# Shaping a nanobody against a bacterial nucleotidyltransferase domain protein

A phenylalanine on one of the target's helices offers its aromatic ring to an approaching binder. Around it lie a proline-bearing loop, strands that mix leucines with polar side chains, and a few charged residues. The target is a bacterial polymerase beta nucleotidyltransferase domain-containing protein, and the binder is a 113-residue nanobody (VHH).

Target sequence: MICTIAGNIFPKGTELWAYGSRIKGTSHDGSDLDLVIKSQEKSPDAIDNLINFKEKLQSSNIPILIQVLDWEHIPKSFQDNIKQQYEVLCSVTEN

Starting nanobody: DVQLVESGGGLVQPGGSLRLSCAASESGFSRYYWAWYRQGPGEQRELVAVILADGKTFYADSVKGRFTISRDNAKNMVYLLMSNLRPEDTAVYYCNRLNGGPWGQGTQVTVSS

This is the structural model for those sequences.
Amino acid sequence: MICTIAGNIFPKGTELWAYGSRIKGTSHDGSDLDLVIKSQEKSPDAIDNLINFKEKLQSSNIPILIQVLDWEHIPKSFQDNIKQQYEVLCSVTEN
Amino acid sequence: DVQLVESGGGLVQPGGSLRLSCAASESGFSRYYWAWYRQGPGEQRELVAVILADGKTFYADSVKGRFTISRDNAKNMVYLLMSNLRPEDTAVYYCNRLNGGPWGQGTQVTVSS
Repeated sequence: MICTIAGNIFPKGTELWAYGSRIKGTSHDGSDLDLVIKSQEKSPDAIDNLINFKEKLQSSNIPILIQVLDWEHIPKSFQDNIKQQYEVLCSVTEN
Repeated sequence: DVQLVESGGGLVQPGGSLRLSCAASESGFSRYYWAWYRQGPGEQRELVAVILADGKTFYADSVKGRFTISRDNAKNMVYLLMSNLRPEDTAVYYCNRLNGGPWGQGTQVTVSS
């Protein structure tokens, strides 16, 4: 469901990385999913695509809170922090 | 729906300090990541500082060691303590959810002798 929505919005080769408490095994409240959108190349449309993705998730009745960030629009030190422990939730393929 | 009100800006001499405040009328404030951005004259808005829900912070290299972001979840407030201010820190400062919108009016910081 999440990956299907992402495939309709982001360019081919985009990866959705999961990080944070669900990956570290430290979940509190137990339901939030932290995602970052990592495209193969920089895109001037990245923030617009992110906004569109957030809107689609909200309208899809997905039962958990999904917090989504764009890789190129967070500080490098935050990027480095995420790289320490993440999982690839999905990769956008040809649709 | 979110409303953002930045305050605490002003005129300060180089080397001075200011503390900016951001009141956010957002339900679920404590679950979001918050950030300060700034925009100088004729420039694009740039990310300055980030604070995660667990309190972890990240900074742009240009302000690291001089600025401190903090949050008060009970009051739905985000703060930016700016120390050792320089003329290049002159900008309108905005708060927002990280990678979020819409934007408030911002608060002007002017660093001039």

Every structure and outcome here is a computed prediction, untested by experiment. Residues are numbered sequentially along each chain, without an antibody numbering scheme. Each trial makes substitutions in the working design, the best nanobody so far, and is compared with it.

## Trial 1: Val50Thr

Val50, in the binder's CDR2, rests against target Pro75. With threonine there, predicted affinity is about the same, and the working design keeps valine. Threonine also meets Pro75, probably because its similar branched shape suffices for this contact.

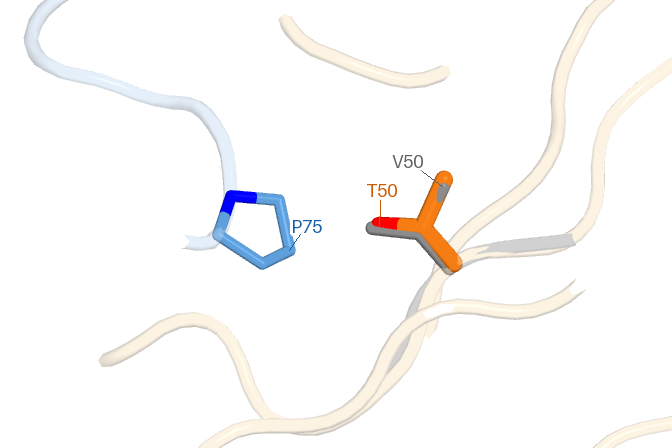
Val50Thr beside target Pro75, with the old side chain in gray, the new one in orange and the target in blue. Throughout, dashed lines are the polar contacts of just the one model drawn; the discussion ignores those that don't recur across predictions.

## Trial 2: Tyr33His/Leu98Pro

Tyr33 in CDR1 hydrogen-bonds to target Asp34 and touches target Leu69. Leu98 in CDR3 lies against target Leu69, Ile74 and Phe78. The pair of substitutions is predicted to strengthen binding, and both enter the working design.

His33 keeps the bond to Asp34 and settles against target Gln67, adding a backbone hydrogen bond to it. Pro98 retains only Leu69. Binder Tyr32 also gains contact with Gln67, while binder Leu47 loses Ile74. The smaller side chains may let CDR1 sit closer to the target strand, and proline may stiffen CDR3, but neither substitution can be credited alone.

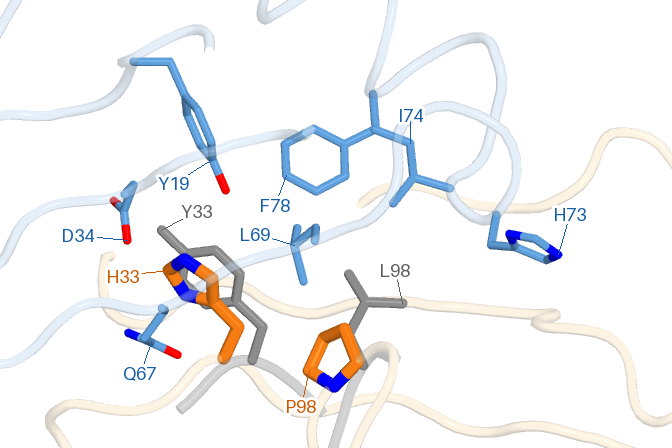
Tyr33His/Leu98Pro among target residues including Asp34, Gln67, Leu69, Ile74 and Phe78.

## Trial 3: Lys56Gln

Lys56 in CDR2 sits near another positive charge, target Lys24. Changing it to glutamine leaves predicted affinity essentially level, so lysine stays. Gln56 only grazes target Lys24 and Asn81. The repulsion it removes may be small, since flexible lysines can move apart.

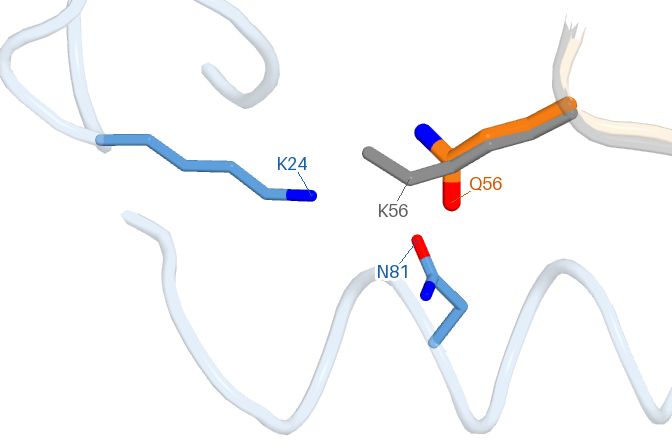
Lys56Gln with target Lys24 and Asn81.

## Trial 4: Arg31Ser/Phe58Asp

Arg31 in CDR1 forms a salt bridge with target Asp32, leans on target Leu65 and makes a backbone hydrogen bond to target Gln67. Phe58 in CDR2 covers Ser77, Phe78 and Asn81 on the target helix. Predicted affinity falls sharply, and the pair is dropped.

The variant cannot be placed reliably on the target, so its contacts are unknown. Losing a charge pair and putting a carboxylate where a ring lay could each be costly.

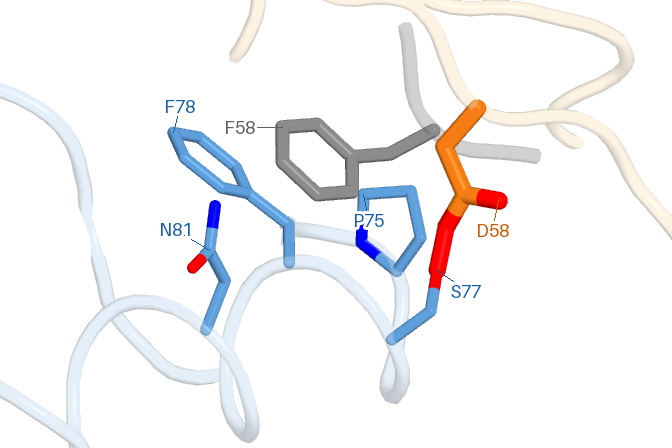
Phe58Asp with target Pro75, Ser77, Phe78 and Asn81.

## Trial 5: Phe58Trp/Tyr59Thr

Phe58 lies across target Ser77, Phe78 and Asn81, while its neighbor Tyr59 just brushes target Pro75 and Ser77. The predicted effect is strongly negative, and the working design is unchanged. No dependable binding arrangement emerges. A larger ring might crowd the helix, or Tyr59 might help support CDR2, and this trial cannot separate the two.

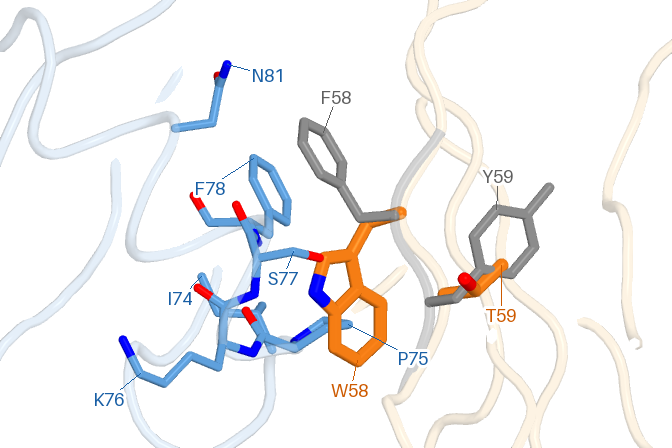
Phe58Trp/Tyr59Thr laid onto the earlier design's pose, near target Pro75, Ser77, Phe78 and Asn81.

## Trial 6: Asn99Gln

Asn99 in CDR3 touches target Leu50, bonds through its own backbone to target Lys54, and hydrogen-bonds to the backbone of target Asp70. Predicted affinity rises, and Gln99 is carried forward.

Glutamine preserves those interactions, adds a hydrogen bond to the backbone of target His73, and fits against target Leu69, Asp70 and His73. Its extra methylene probably gives the same amide group the reach that this part of the site needs.

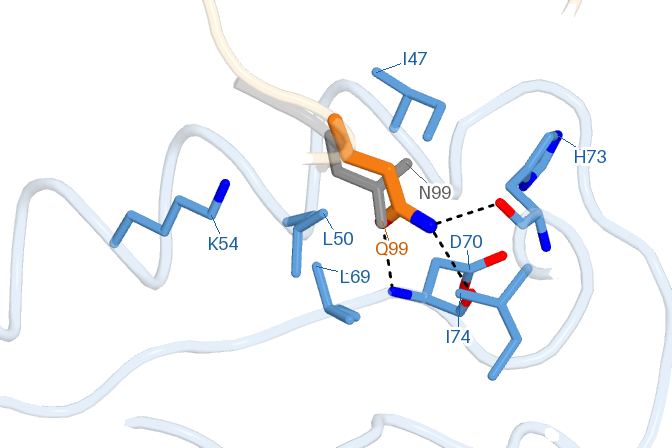
Asn99Gln with target Leu50, Lys54, Leu69, Asp70 and His73.

## Trial 7: Arg31Leu/Phe58Ile

Arg31 pairs with target Asp32 and contacts target Leu65 and Gln67, and Phe58 rests on the helix around target Phe78. These two aliphatic replacements are predicted to weaken binding greatly and are not kept.

The variant's position is too uncertain for contacts to be read. Hydrophobicity alone seems insufficient at one or both sites: leucine cannot form a salt bridge, and isoleucine lacks a flat aromatic face.

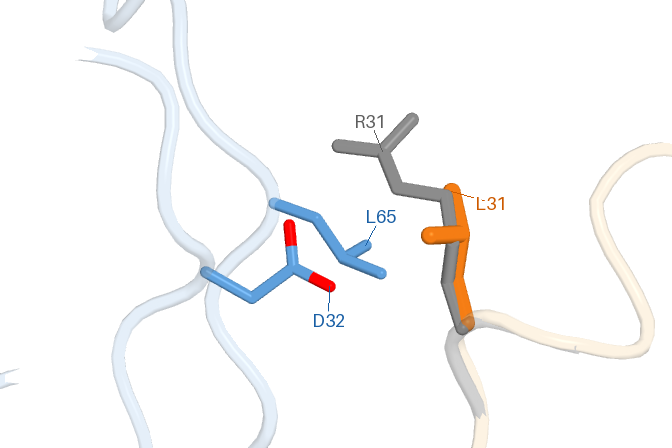
Arg31Leu laid onto the earlier design's pose, beside target Asp32 and Leu65.

## Trial 8: Gly100Asp

Gly100 in CDR3 makes only glancing contact with target Lys54. Aspartate is predicted to boost binding and joins the working design.

Asp100 also scarcely reaches Lys54, so direct contacts do not explain the gain. Longer-range attraction to the lysine is one possibility, and a less flexible loop after the loss of glycine is another.

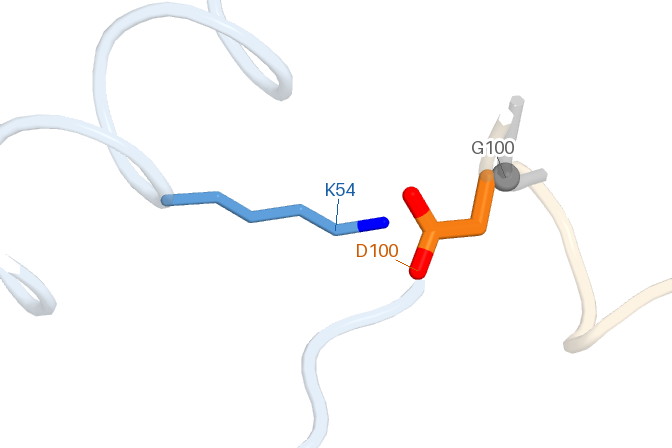
Gly100Asp beside target Lys54.

## Trial 9: Asp100Pro

Asp100 sits at the fringe of the interface, just within reach of target Lys54. With proline, predicted affinity decreases, so aspartate remains.

Pro100 contacts target Ile47, Leu50 and Ile51 and makes a backbone hydrogen bond to Lys54, and binder Val50 now reaches target Phe78. However, binder Gln99 loses its own bond to Lys54 and its packing against target Leu50 and Leu69. Proline probably reshapes the loop at its neighbor's expense, which shows why new contacts must be weighed against those displaced.

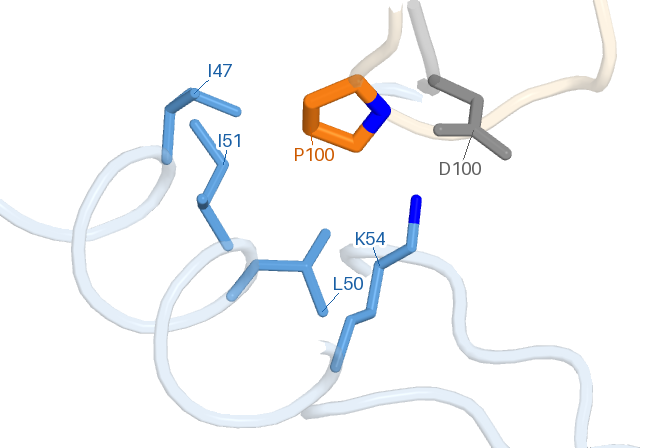
Asp100Pro with target Ile47, Leu50, Ile51 and Lys54.

## Trial 10: Gly28Ser/Lys56Gln

Gly28 in CDR1 has no consistent partner on the target, and Lys56 lies near target Lys24. The predicted effect is neutral, and neither substitution is adopted. Ser28 likewise finds no lasting contact. Gln56 hydrogen-bonds to target Asn81, but such a bond may do little more than replace bonds to water.

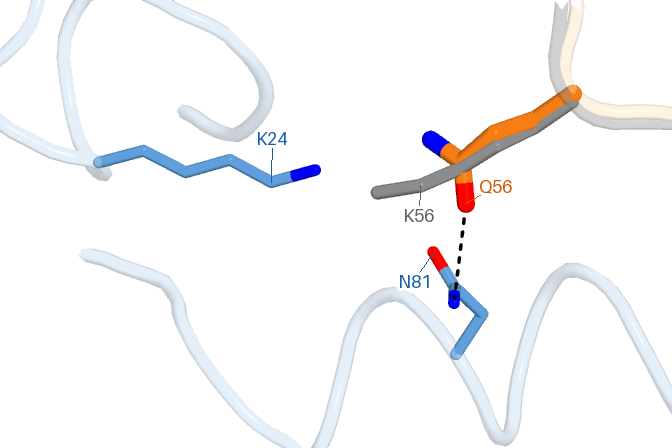
Lys56Gln beside target Lys24 and Asn81.

## Trial 11: Lys56Asn/Asp100Gly

Lys56 is close to the like charge of target Lys24, and Asp100 lightly touches target Lys54. Together the substitutions are predicted to diminish binding, and the working design stands.

Neither new residue holds a contact with the target. The return to glycine undoes the favorable substitution of trial 8 and is the likelier cause, although Asn56 is not tested alone.

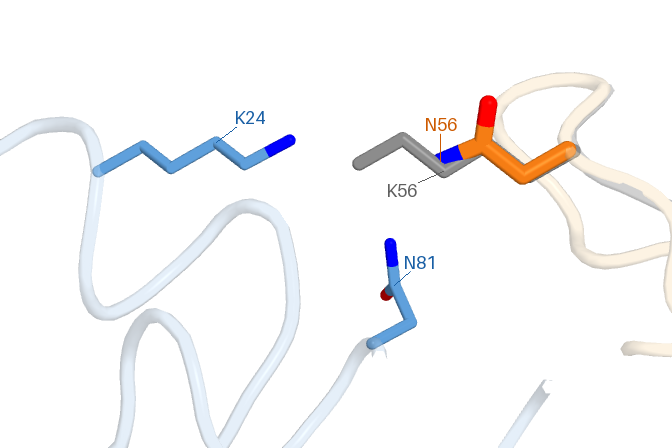
Lys56Asn with target Lys24 and Asn81.

## Trial 12: Phe58Trp

Phe58, which lies against target Ser77, Phe78 and Asn81, now changes on its own. Predicted affinity falls, and phenylalanine is retained.

Tryptophan meets the same residues, so the contacts give no clear reason; its bulkier ring may fit less well. The steeper fall in trial 5 suggests that Tyr59Thr added a cost there, though the working design has changed since.

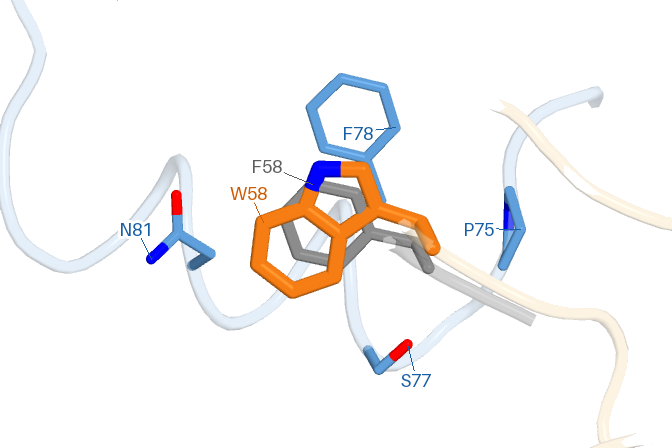
Phe58Trp with target Pro75, Ser77, Phe78 and Asn81.

## Trial 13: Phe58Ser/Gln99Trp

Phe58 covers the helix around target Phe78. Gln99 fits against target Leu50, Leu69 and Asp70, with hydrogen bonds to target Lys54 and the backbone of target Asp70 and His73. Predicted affinity decreases steeply, and the pair is discarded.

Ser58 hydrogen-bonds to target Ser77 and the Phe78 backbone and still touches Phe78, but loses target Asn81. Trp99 lies against target Ile47, Leu50 and His73 and keeps the bonds to Lys54 and His73, but loses Leu69 and Asp70. New hydrogen bonds also link binder Arg31 to target Gly30 and binder Pro98 to Lys54. These apparently cannot repay the lost phenyl ring, the lost amide, or both.

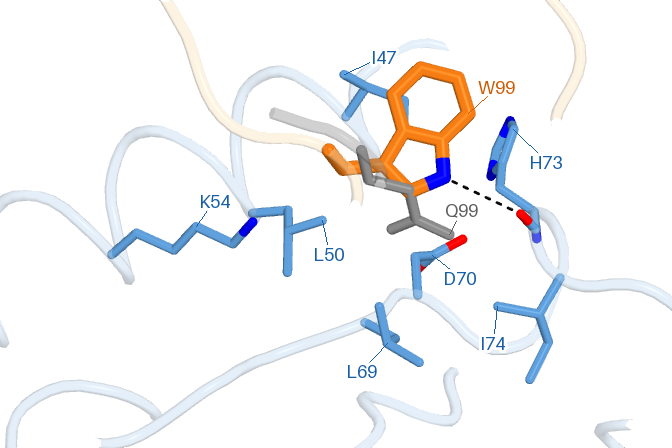
Gln99Trp with target Ile47, Leu50, Leu69, Asp70 and His73.

## Trial 14: Tyr32Leu

Tyr32 in CDR1 rests on target Leu65 and Gln67. Predicted affinity hardly moves with leucine, and tyrosine stays. Leu32 touches the same partners, suggesting that this position supplies packing surface with no special need for a ring or hydroxyl.

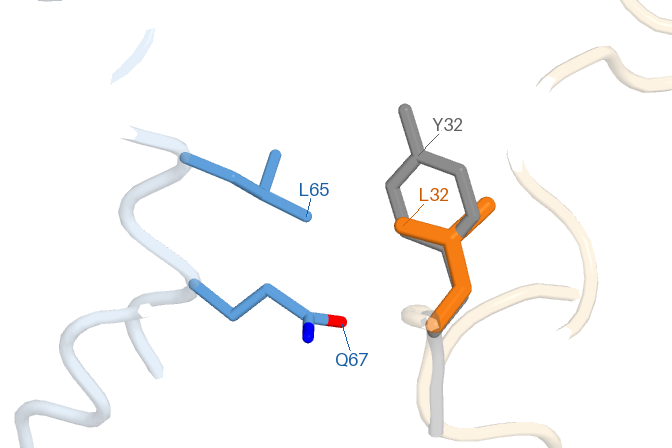
Tyr32Leu beside target Leu65 and Gln67.

## Trial 15: Lys56Arg

Lys56 places its positive charge near target Lys24. Arginine is predicted to leave binding much as it is and is not carried forward. Arg56 remains near Lys24 and adds a hydrogen bond to target Asn81. As with glutamine, that bond appears to be worth little.

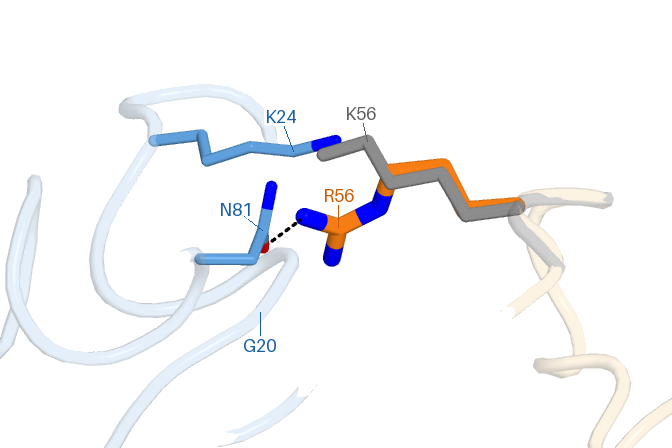
Lys56Arg with target Gly20, Lys24 and Asn81.

## Trial 16: Gln99Val

Gln99 hydrogen-bonds to the target backbone at Asp70 and His73 while nestling against target Leu50 and Leu69. Valine is predicted to weaken binding severely, so glutamine remains.

Val99 keeps the backbone bond to target Lys54 and touches target Ile47 and Leu50, and binder Val50 gains target Phe78. The bonds to Asp70 and His73 disappear, along with the Leu69 contact. This single substitution supports the inference that position 99 needs both length and a polar tip.

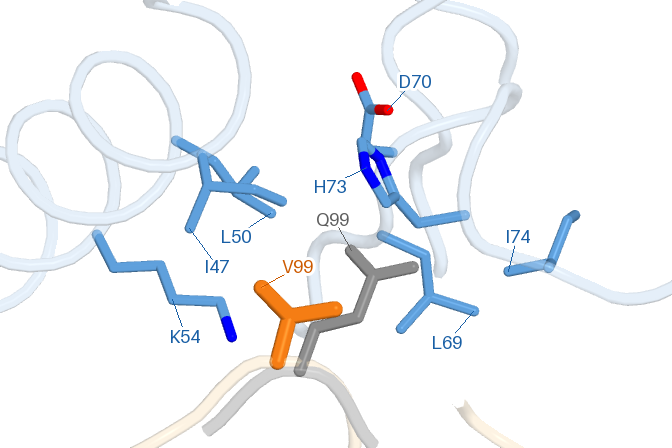
Gln99Val with target Ile47, Leu50, Lys54, Asp70 and His73.

## Trial 17: Lys56Arg/Asp100Gly

Lys56 neighbors target Lys24, and Asp100 skims target Lys54. The predicted effect is negative, and the working design is kept.

Arg56 again sits near Lys24 and bonds to target Asn81, while Gly100 has no stable contact. Because Lys56Arg alone is neutral, the loss most likely comes from removing Asp100, in agreement with trials 8 and 11.

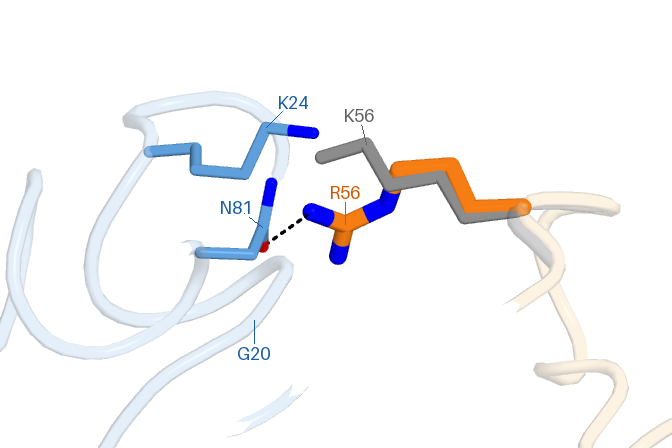
Lys56Arg near target Gly20, Lys24 and Asn81.

## Trial 18: Tyr32Asn/Leu52Met

Tyr32 lies on target Leu65 and Gln67, and Leu52 in CDR2 presses against target Phe78. Predicted affinity falls a long way, and neither substitution is kept.

Asn32 hardly reaches Leu65 and Gln67, whereas Met52 still meets Phe78. Since leucine is tolerated at position 32, asparagine may be too small and polar to pack there. A cost from the more flexible methionine cannot be excluded.

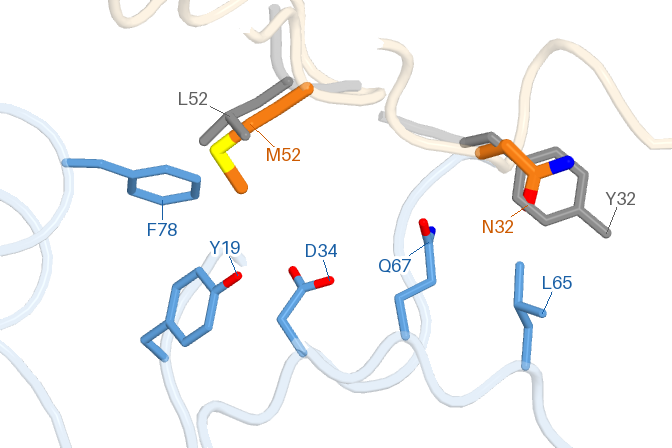
Tyr32Asn/Leu52Met with target Tyr19, Asp34, Leu65, Gln67 and Phe78.

## The resulting design: Tyr33His/Leu98Pro/Asn99Gln/Gly100Asp

The best design overall combines the substitutions from trials 2, 6 and 8. Its predicted affinity is far above that of the starting nanobody, and its interface is modelled with confidence.

Final nanobody: DVQLVESGGGLVQPGGSLRLSCAASESGFSRYHWAWYRQGPGEQRELVAVILADGKTFYADSVKGRFTISRDNAKNMVYLLMSNLRPEDTAVYYCNRPQDGPWGQGTQVTVSS

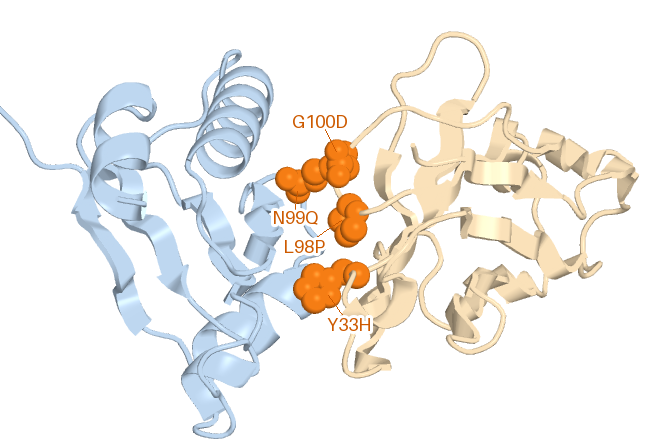
The whole final complex, with the target in pale blue, the binder in pale orange and the side chains that differ from the start as orange spheres.

## What this target wants from a binder

In CDR3, the predictions favor glutamine at position 99, long enough to lie against target Leu50 and Leu69 and bond to the target backbone at Asp70 and His73. Asparagine does less well and valine far less. They favor aspartate at 100 over glycine or proline, despite its slight contact with the target.

In CDR1, they favor His33 against target Asp34 and Gln67, a choice tested only together with binder Pro98. Position 32 accepts tyrosine or leucine over target Leu65. Arg31, paired with target Asp32, appears worth keeping, although it is only ever replaced alongside binder Phe58.

In CDR2, they favor phenylalanine at 58 against the helix bearing target Phe78, where even tryptophan lowers predicted affinity. Binder Leu52 and Tyr59 are safest retained, since each is replaced only in a pair that fares very poorly. Binder Asp54 forms a salt bridge with target Lys24 in the final model but is never varied. Threonine at 50 and glutamine or arginine at 56 make little difference.

Overall, the predictions argue against giving up the phenyl ring at 58 or the amide at 99, and against any substitution whose new contacts come at the price of displacing Gln99.